# Mutating an antibody Fv against a DUF507 family protein

The target is a DUF507 family protein from Chloroflexota, possibly just one domain of it.

Target sequence: MPFYTVNLDPILEELDIPMIKSARIEVDRYIQEILGTIDADSETVWPLLHEKLQDPVWAEDFKKQLKAKWDARDWRKGLLS

Starting Fv, numbered sequentially along each chain: VH: QVQLVQSGAEVKKPGSSVKVSCKASGGSISNFNLSWVRQAPGQGLEWMGWIRVYYGATNYAQKFQGRVIITADESSNTAYMELNSLKSEDTAVYYCAKPVYKLVRVRGELDPSLTVIWGQGTMVTVSS VL: DIVLTQTPLSLPVSLGDQASISCRSSQSLLLSDGNIFLHWYLQKPGQSPKLLIYKVSNRASGVPDRFSGSGSGTDFTLKISRVEAEDLGVYFCSQNTKAPSRTFGAGTKLELK

Modelled complex:
């Protein structure tokens, strides 16, 4: 069962975010912060995110927020460490 | 609808280990984010750790780091929590828990409504 | 770790009373994006805990509107406008502001006088 962040590969590439497992874990955390969900699974996160991404204005702001969270990351403070 | 059924009560000696199971139905554990929480008799709740099964990622509370191992077996649709080097202070009810969202459409937009599904609890008694 | 301090530890009430329970955090739970991951659970006697309020003020599915949550920064409050018999039990606040830190308050027992 594919993890929903694979659906974001074009965005991850645009934002220069590595498409590896450890980065996808952090990206999921940031996406859930942006959406306001708590430990949601892909069946919850993807329908929410996908629908919001259909609005170009929201999508551009989303990319800015995601990139900002990624650039400010401290691996010692990441979700899994 | 997702349900979590835990293994039965256990009595253990100090220094031994316990492995509590949490079997899921109504959904594939491969997609679950699961937490383990314990409650000593007459005491509050204490978070032990979580697993994100799809990632194979675990995270443990500092108090339990080095003594707890959380795993999942996708073929049996079951998660496990193993606690090693048991002490009398580890006497508690152990719960597995999963957040669940119900997606509803409010004014044309999807809105997530959160609830949490808990296992029934597993009593572990550590006594000499 | 973030410590949550609940007051009171025991709250005797009569049915129909308003009840107010406090949760105070050892550090601010306010994230840079404005989110606050502070939650409330109720545990009735002999039962597993049940989520009541998530992210300060959002009622979980099936939770009556007599329950409300508020607060910011370090100070949070759960209010019950009119206590019913089904509301008796122990209330816990919880936070998961930064993984892996997820902690609970010690609990507030809501009980009849």
């Amino acid at each position: 069962m594919p993890f929903y962040t694979v659906n974001l590969d074009p965005i991850l590439e645009e934002l220069d975010i590595p498409m590896i497992k450890s980065a996808r874990i952090e990206v999921d955390r940031y996406i859930q912060e942006i959406l306001g969900t708590i430990d949601a699974d892909s069946e919850t996160v993807w329908p929410l995110l996908h629908e919001k991404l259909q609005d170009p204005v929201w999508a551009e702001d989303f990319k800015k927020q995601l990139k900002a969270k990624w650039d400010a990351r401290d691996w010692r403070k990441g979700l899994l460490s | 609808q997702v349900q979590l059924v835990q293994s039965g009560a256990e009595v253990k000696k100090p220094g031994s280990s316990v492995k509590v199971s949490c079997k899921a139905s109504g959904g594939s554990i491969s997609n679950f984010n699961l937490s383990w929480v314990r409650q000593a008799p007459g005491q509050g709740l204490e978070w032990m750790g979580w697993i994100r099964v799809y990632y194979g990622a675990t995270n443990y509370a500092q108090k339990f780091q080095g003594r707890v191992i959380i795993t999942a077996d996708e073929s049996s649709n079951t998660a496990y929590m193993e606690l090693n080097s048991l002490k009398s202070e580890d006497t508690a009810v152990y719960y597995c828990a999963k957040p669940v969202y119900k997606l509803v459409r409010v004014r044309g937009e999807l809105d997530p409504s959160l609830t949490v599904i808990w296992g029934q609890g597993t009593m572990v008694t550590v006594s000499s | 770790d973030i410590v949550l301090t609940q007051t009171p530890l025991s709250l005797p009430v009569s049915l129909g009373d308003q009840a107010s329970i406090s949760c105070r955090s050892s550090q601010s739970l306010l994230l840079s994006d404005g989110n606050i991951f502070l939650h409330w659970y109720l545990q009735k006697p002999g039962q597993s805990p049940k989520l009541l309020i998530y992210k300060v003020s959002n009622r979980a599915s099936g939770v009556p509107d007599r329950f409300s949550g508020s607060g910011s920064g370090t100070d949070f409050t759960l209010k019950i406008s009119r206590v019913e018999a089904e509301d008796l039990g122990v209330y816990f606040c919880s936070q998961n502001t930064k993984a892996p830190s997820r902690t609970f308050g010690a609990g507030t027992k809501l009980e009849l006088k």

All structures and effects on binding here are computed predictions, not measurements.

## 1. Heavy-chain A57W

If the starting design acquires heavy-chain A57W, which way would binding move?

Prediction: sharply downward.

Ala57, in CDR-H2, only grazes target Ile25. Tryptophan could offer more hydrophobic surface, but the mutant cannot be placed reliably on the target, suggesting that the ring is too bulky here. The starting design remains the working design.

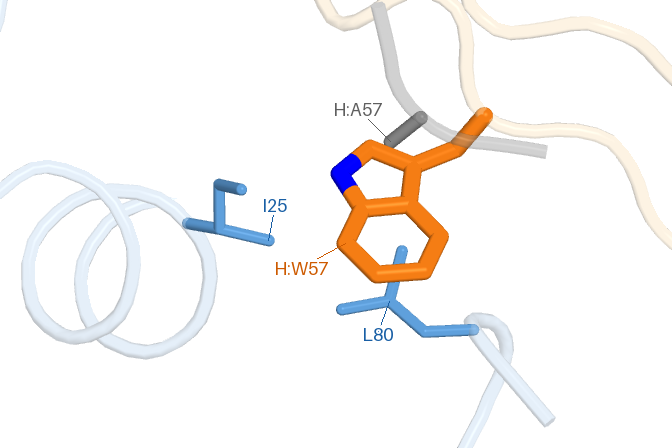
Heavy-chain A57W near target Ile25 and Leu80, with the old side chain gray, the new one orange and target residues blue. These views use one predicted model apiece and draw its polar contacts as dashes; only those that persist from model to model count as bonds in the text.

## 2. Heavy-chain R52N + light-chain N96Y

Is binding stronger or weaker with heavy-chain R52N + light-chain N96Y?

Prediction: much weaker.

Arg52 in CDR-H2 forms salt bridges with target Asp28 and Asp39, which a short, neutral asparagine cannot replace. Asn96 in CDR-L3 just brushes target Ile38, where tyrosine might crowd. Either mutation could explain the mutant's uncertain placement, and neither is kept.

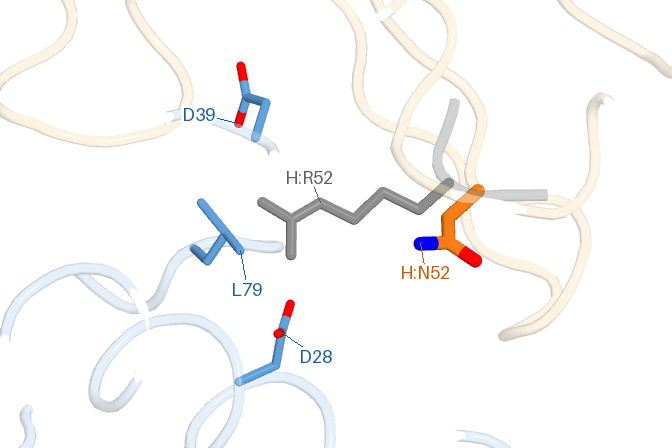
Heavy-chain R52N, overlaid on the earlier pose, with target Asp28, Asp39 and Leu79.

## 3. Heavy-chain G108A

Does the Fv bind better with heavy-chain G108A?

Prediction: no, worse.

Gly108 in CDR-H3 makes only glancing contact with target Glu51, too little to explain the result. The model finds no dependable binding mode, perhaps because the loop needs a backbone shape that glycine adopts more easily. Glycine stays.

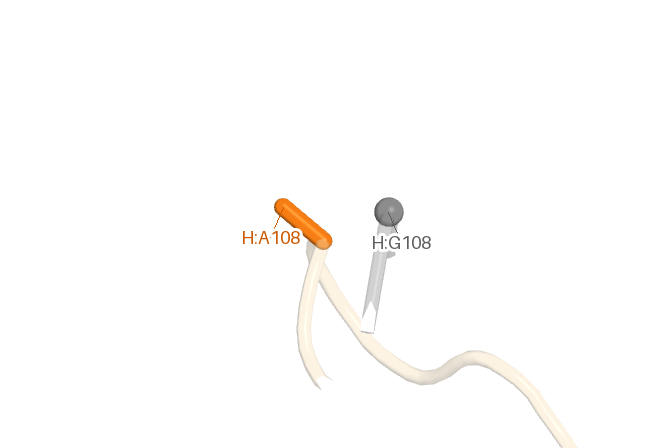
Heavy-chain G108A, with no target residue near enough to draw.

## 4. Heavy-chain L114H

Does heavy-chain L114H weaken binding?

Prediction: yes, it does.

Leu114 in CDR-H3 lies at the fringe of target Ile38. A polar histidine may suit that hydrophobic neighbor poorly or disturb the loop itself, but the complex is too uncertain to tell. Leucine is retained.

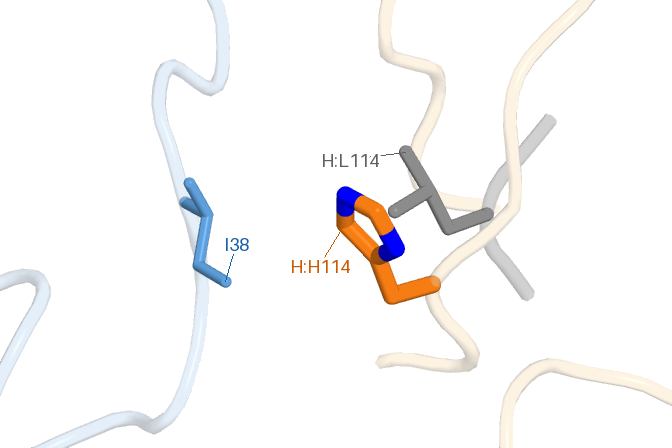
Heavy-chain L114H beside target Ile38.

## 5. Heavy-chain N59V + R105L

Suppose the working design gains heavy-chain N59V + R105L: where does binding go?

Prediction: downward, most likely.

Asn59 in CDR-H2 has no lasting contact, while Arg105 in CDR-H3 forms a salt bridge with target Glu51. Leucine cannot pair with that charge, a plausible cause of the poorly defined complex, though N59V may contribute. Both are dropped.

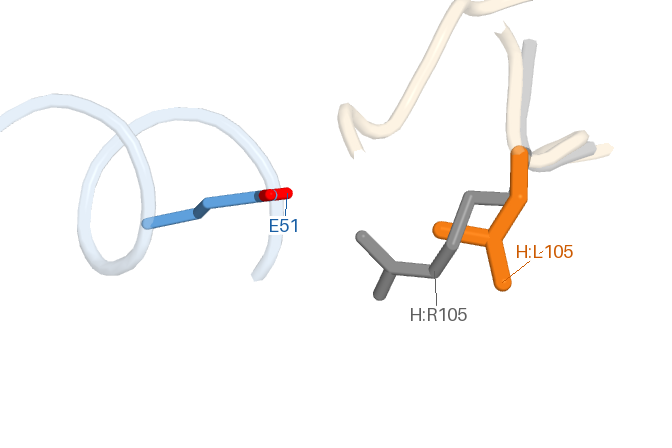
Heavy-chain R105L and target Glu51.

## 6. Heavy-chain L103I

Which word fits the heavy-chain L103I mutant's binding: stronger or weaker?

Prediction: weaker, by a wide margin.

Leu103 in CDR-H3 rests against Thr44, Pro47 and Leu48 on a target helix. Isoleucine is similarly hydrophobic but branches closer to the backbone, and no trustworthy arrangement emerges. Shape therefore seems to matter here, and the working design keeps leucine.

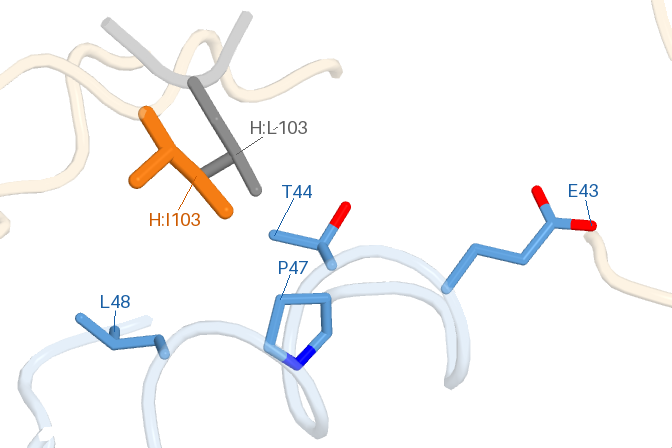
Heavy-chain L103I with target Glu43, Thr44, Pro47 and Leu48.

## 7. Heavy-chain Y55I

Is the target bound better with heavy-chain Y55I?

Prediction: no, less well.

Tyr55 in CDR-H2 lies against target Phe3, Lys21 and Ile25, and its backbone hydrogen-bonds to Lys21. Isoleucine could in principle keep that bond, so the mutant's doubtful docking may reflect the loss of tyrosine's broad side chain. Tyr55 stays.

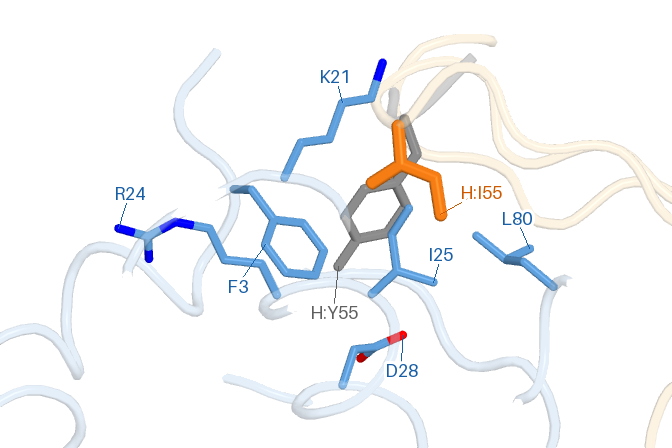
Heavy-chain Y55I, superposed on the earlier pose, among target Phe3, Lys21, Arg24, Ile25 and Asp28.

## 8. Heavy-chain L103N + R105N

Would heavy-chain L103N + R105N weaken binding?

Prediction: yes, greatly.

One asparagine replaces the hydrophobic side chain against target Thr44, Pro47 and Leu48; the other removes the charge facing target Glu51. The Fv no longer settles convincingly, and the two effects cannot be separated. The pair is discarded.

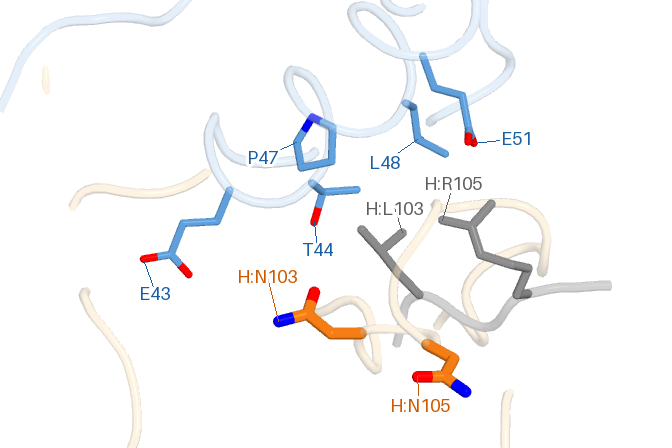
Heavy-chain L103N + R105N, laid over the earlier pose, with target Thr44, Pro47, Leu48 and Glu51.

## 9. Heavy-chain Y55F + Y101S

In which direction would heavy-chain Y55F + Y101S shift binding?

Prediction: probably downward.

Phe55 retains a ring but loses the hydroxyl. Tyr101 in CDR-H3 covers target Thr37, Ile38, Ala40 and Thr44 and hydrogen-bonds to the Ile38 backbone, a reach serine lacks. Y101S looks the likelier culprit, but it is not tested alone and the mutant's contacts are unresolved. Both tyrosines remain.

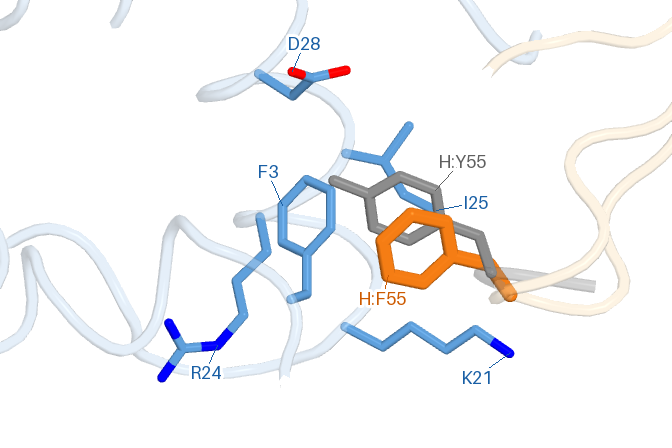
Heavy-chain Y55F, placed on the earlier pose, near target Phe3, Lys21 and Ile25.

## 10. Heavy-chain L103V + E109Q

Stronger or weaker: how does the heavy-chain L103V + E109Q mutant bind?

Prediction: weaker.

Valine is shorter than Leu103 and, like isoleucine, branches early, so it may fit the target helix poorly. Glu109 in CDR-H3 scarcely meets target Glu51. Neutralizing it might ease repulsion, but without a credible complex its share is unknown. Neither mutation is adopted.

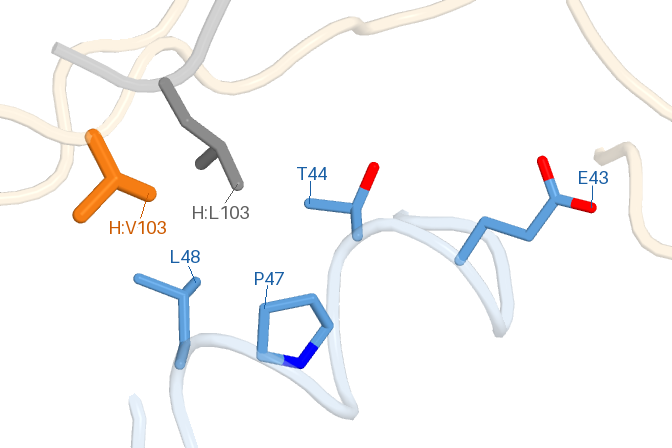
Heavy-chain L103V with target Thr44, Pro47 and Leu48.

## 11. Light-chain D33E

Does light-chain D33E make the Fv bind better?

Prediction: yes, better.

Light-chain Asp33, in CDR-L1, forms a salt bridge with target Lys69 while sitting near the like charge of target Glu33. Glutamate keeps both relationships and also packs against target Glu33, so its extra length may improve the fit. Elsewhere, light-chain Phe37 gains contact with target Gly36, and heavy-chain Arg52 loses its bridge to target Asp39. This mutant becomes the working design.

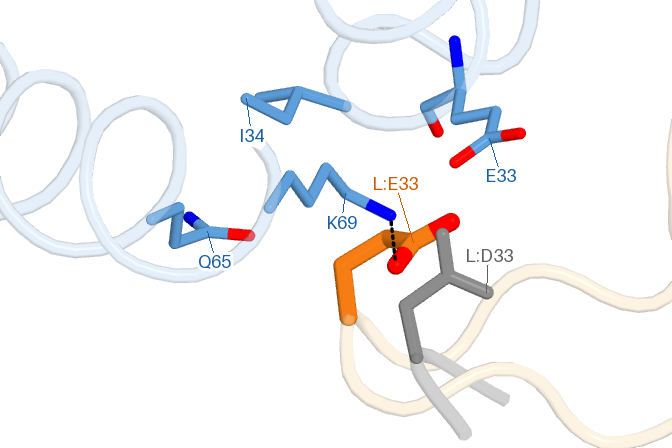
Light-chain D33E with target Glu33, Ile34, Gln65 and Lys69.

## 12. Heavy-chain N31M + L103E

Is binding weakened by heavy-chain N31M + L103E?

Prediction: yes, severely.

In the working design, Asn31 of CDR-H1 touches and hydrogen-bonds to target Glu43. Methionine cannot donate that bond, while Glu103 brings a charge to a largely nonpolar patch of the target. Either could account for the unreliable placement, and both are set aside.

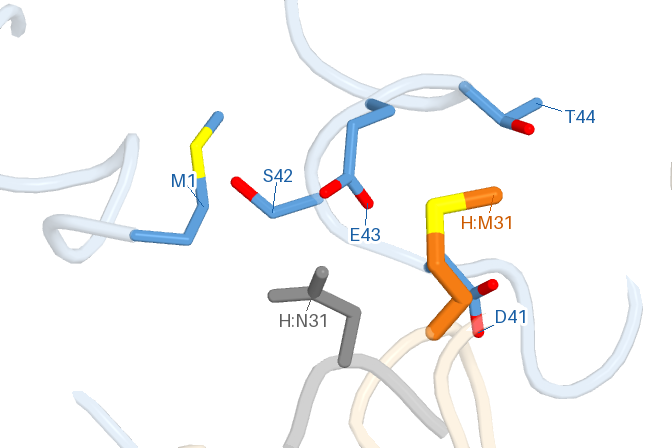
Heavy-chain N31M, overlaid on the earlier pose, near target Met1, Asp41, Glu43 and Thr44.

## 13. Heavy-chain R105E + light-chain N35Y

If the working design takes on heavy-chain R105E + light-chain N35Y, which way does binding move?

Prediction: steeply downward.

R105E swaps the salt-bridge partner of target Glu51 for a like charge. N35Y, in CDR-L1, replaces an amide that hydrogen-bonds to the backbone of target Glu33 with a bulky ring. Both are plausible liabilities, and no clear binding mode survives. The working design stands.

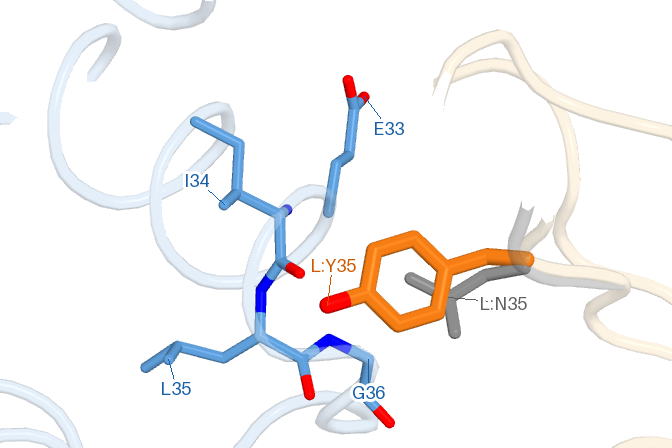
Light-chain N35Y, superposed on the earlier pose, beside target Glu33, Ile34, Leu35 and Gly36.

## 14. Heavy-chain G56D + R107G

Would you call binding with heavy-chain G56D + R107G stronger or weaker?

Prediction: stronger.

Neither position 56 in CDR-H2 nor 107 in CDR-H3 consistently touches the target, before or after, so direct contacts do not explain the gain. The loops may settle differently: heavy-chain Tyr101 trades packing against target Thr44 for a backbone hydrogen bond to it, heavy-chain Pro112 and light-chain Phe37 reach target Thr37, and heavy-chain Leu103 and Leu110 leave target Pro47. Both mutations join the working design, their separate contributions unknown.

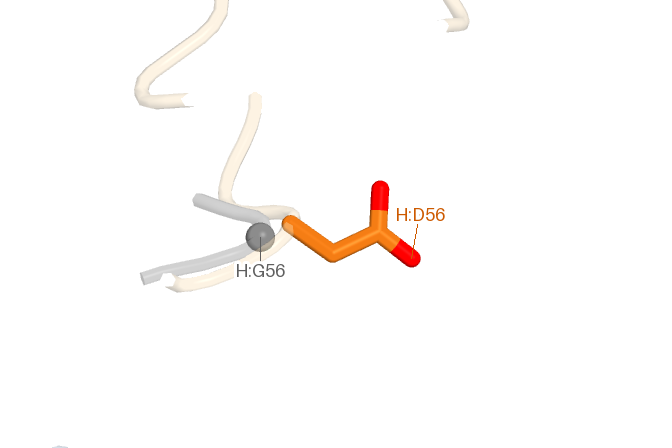
Heavy-chain G56D, with no target residue within drawing range.

## 15. Light-chain R102Y

Does the Fv hold the target better with light-chain R102Y?

Prediction: yes, it does.

Arg102 in CDR-L3 begins with a salt bridge to target Asp39, but has no steady partner in the working design. Tyrosine both hydrogen-bonds to Asp39 and packs against it, which may explain the gain. Light-chain Ser32 adds a hydrogen bond to target Lys69 and heavy-chain Asn31 packs against target Glu43, although light-chain Lys98 approaches the like charge of target Arg29. The mutation is kept.

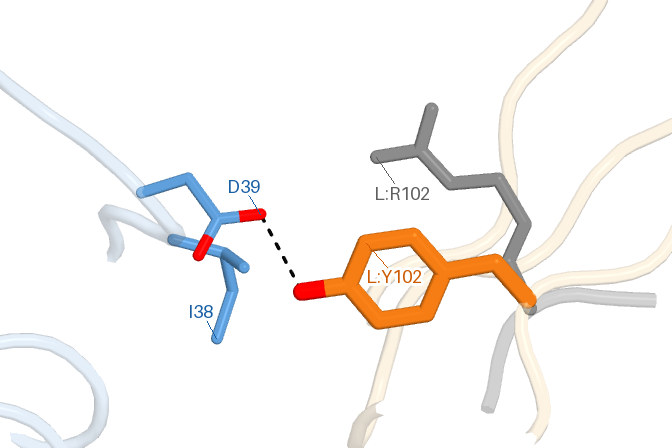
Light-chain R102Y with target Ile38 and Asp39.

## What this target wants

The best design combines heavy-chain G56D + R107G with light-chain D33E + R102Y. Its interface is modelled with confidence, and its predicted binding is far better than the starting design's.

Final sequence: VH: QVQLVQSGAEVKKPGSSVKVSCKASGGSISNFNLSWVRQAPGQGLEWMGWIRVYYDATNYAQKFQGRVIITADESSNTAYMELNSLKSEDTAVYYCAKPVYKLVRVGGELDPSLTVIWGQGTMVTVSS VL: DIVLTQTPLSLPVSLGDQASISCRSSQSLLLSEGNIFLHWYLQKPGQSPKLLIYKVSNRASGVPDRFSGSGSGTDFTLKISRVEAEDLGVYFCSQNTKAPSYTFGAGTKLELK

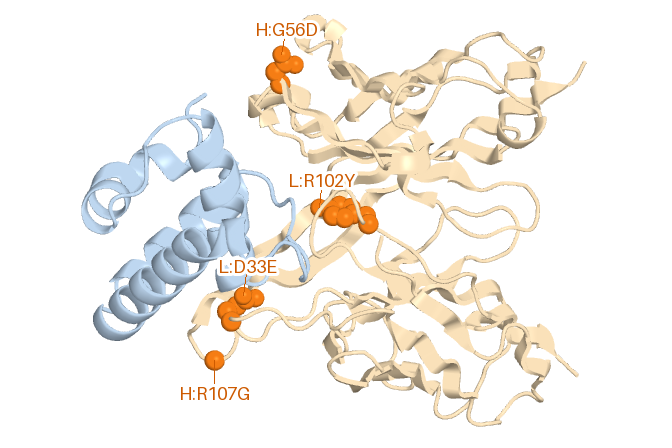
The final complex, target pale blue and Fv pale orange, with side chains changed from the start as orange spheres.

The predictions favor aromatic and hydrogen-bonding side chains around the target's Gly36–Asp41 loop: heavy-chain Tyr101 and Asn33, and light-chain Phe37 and Tyr102. Heavy-chain Tyr54 and Tyr55 cover the target's N-terminus, with Tyr55 also reaching Lys21 and Ile25. Against target Thr44 and Leu48, heavy-chain position 103 appears to need leucine's particular shape.

Complementary charges complete the modelled interface. Heavy-chain Arg52, Lys98, Arg105 and Glu109 meet target Asp28, Asp41, Glu51 and Lys52, respectively, and at light-chain position 33 glutamate is favored over aspartate opposite target Lys69.

In the heavy chain, the predictions argue against tryptophan at 57, alanine at 108, histidine at 114, and isoleucine at 55 or 103. Replacing heavy-chain Asn31, Arg52, Tyr101 or Arg105, or light-chain Asn35, also looks risky, though that evidence comes only from paired mutations.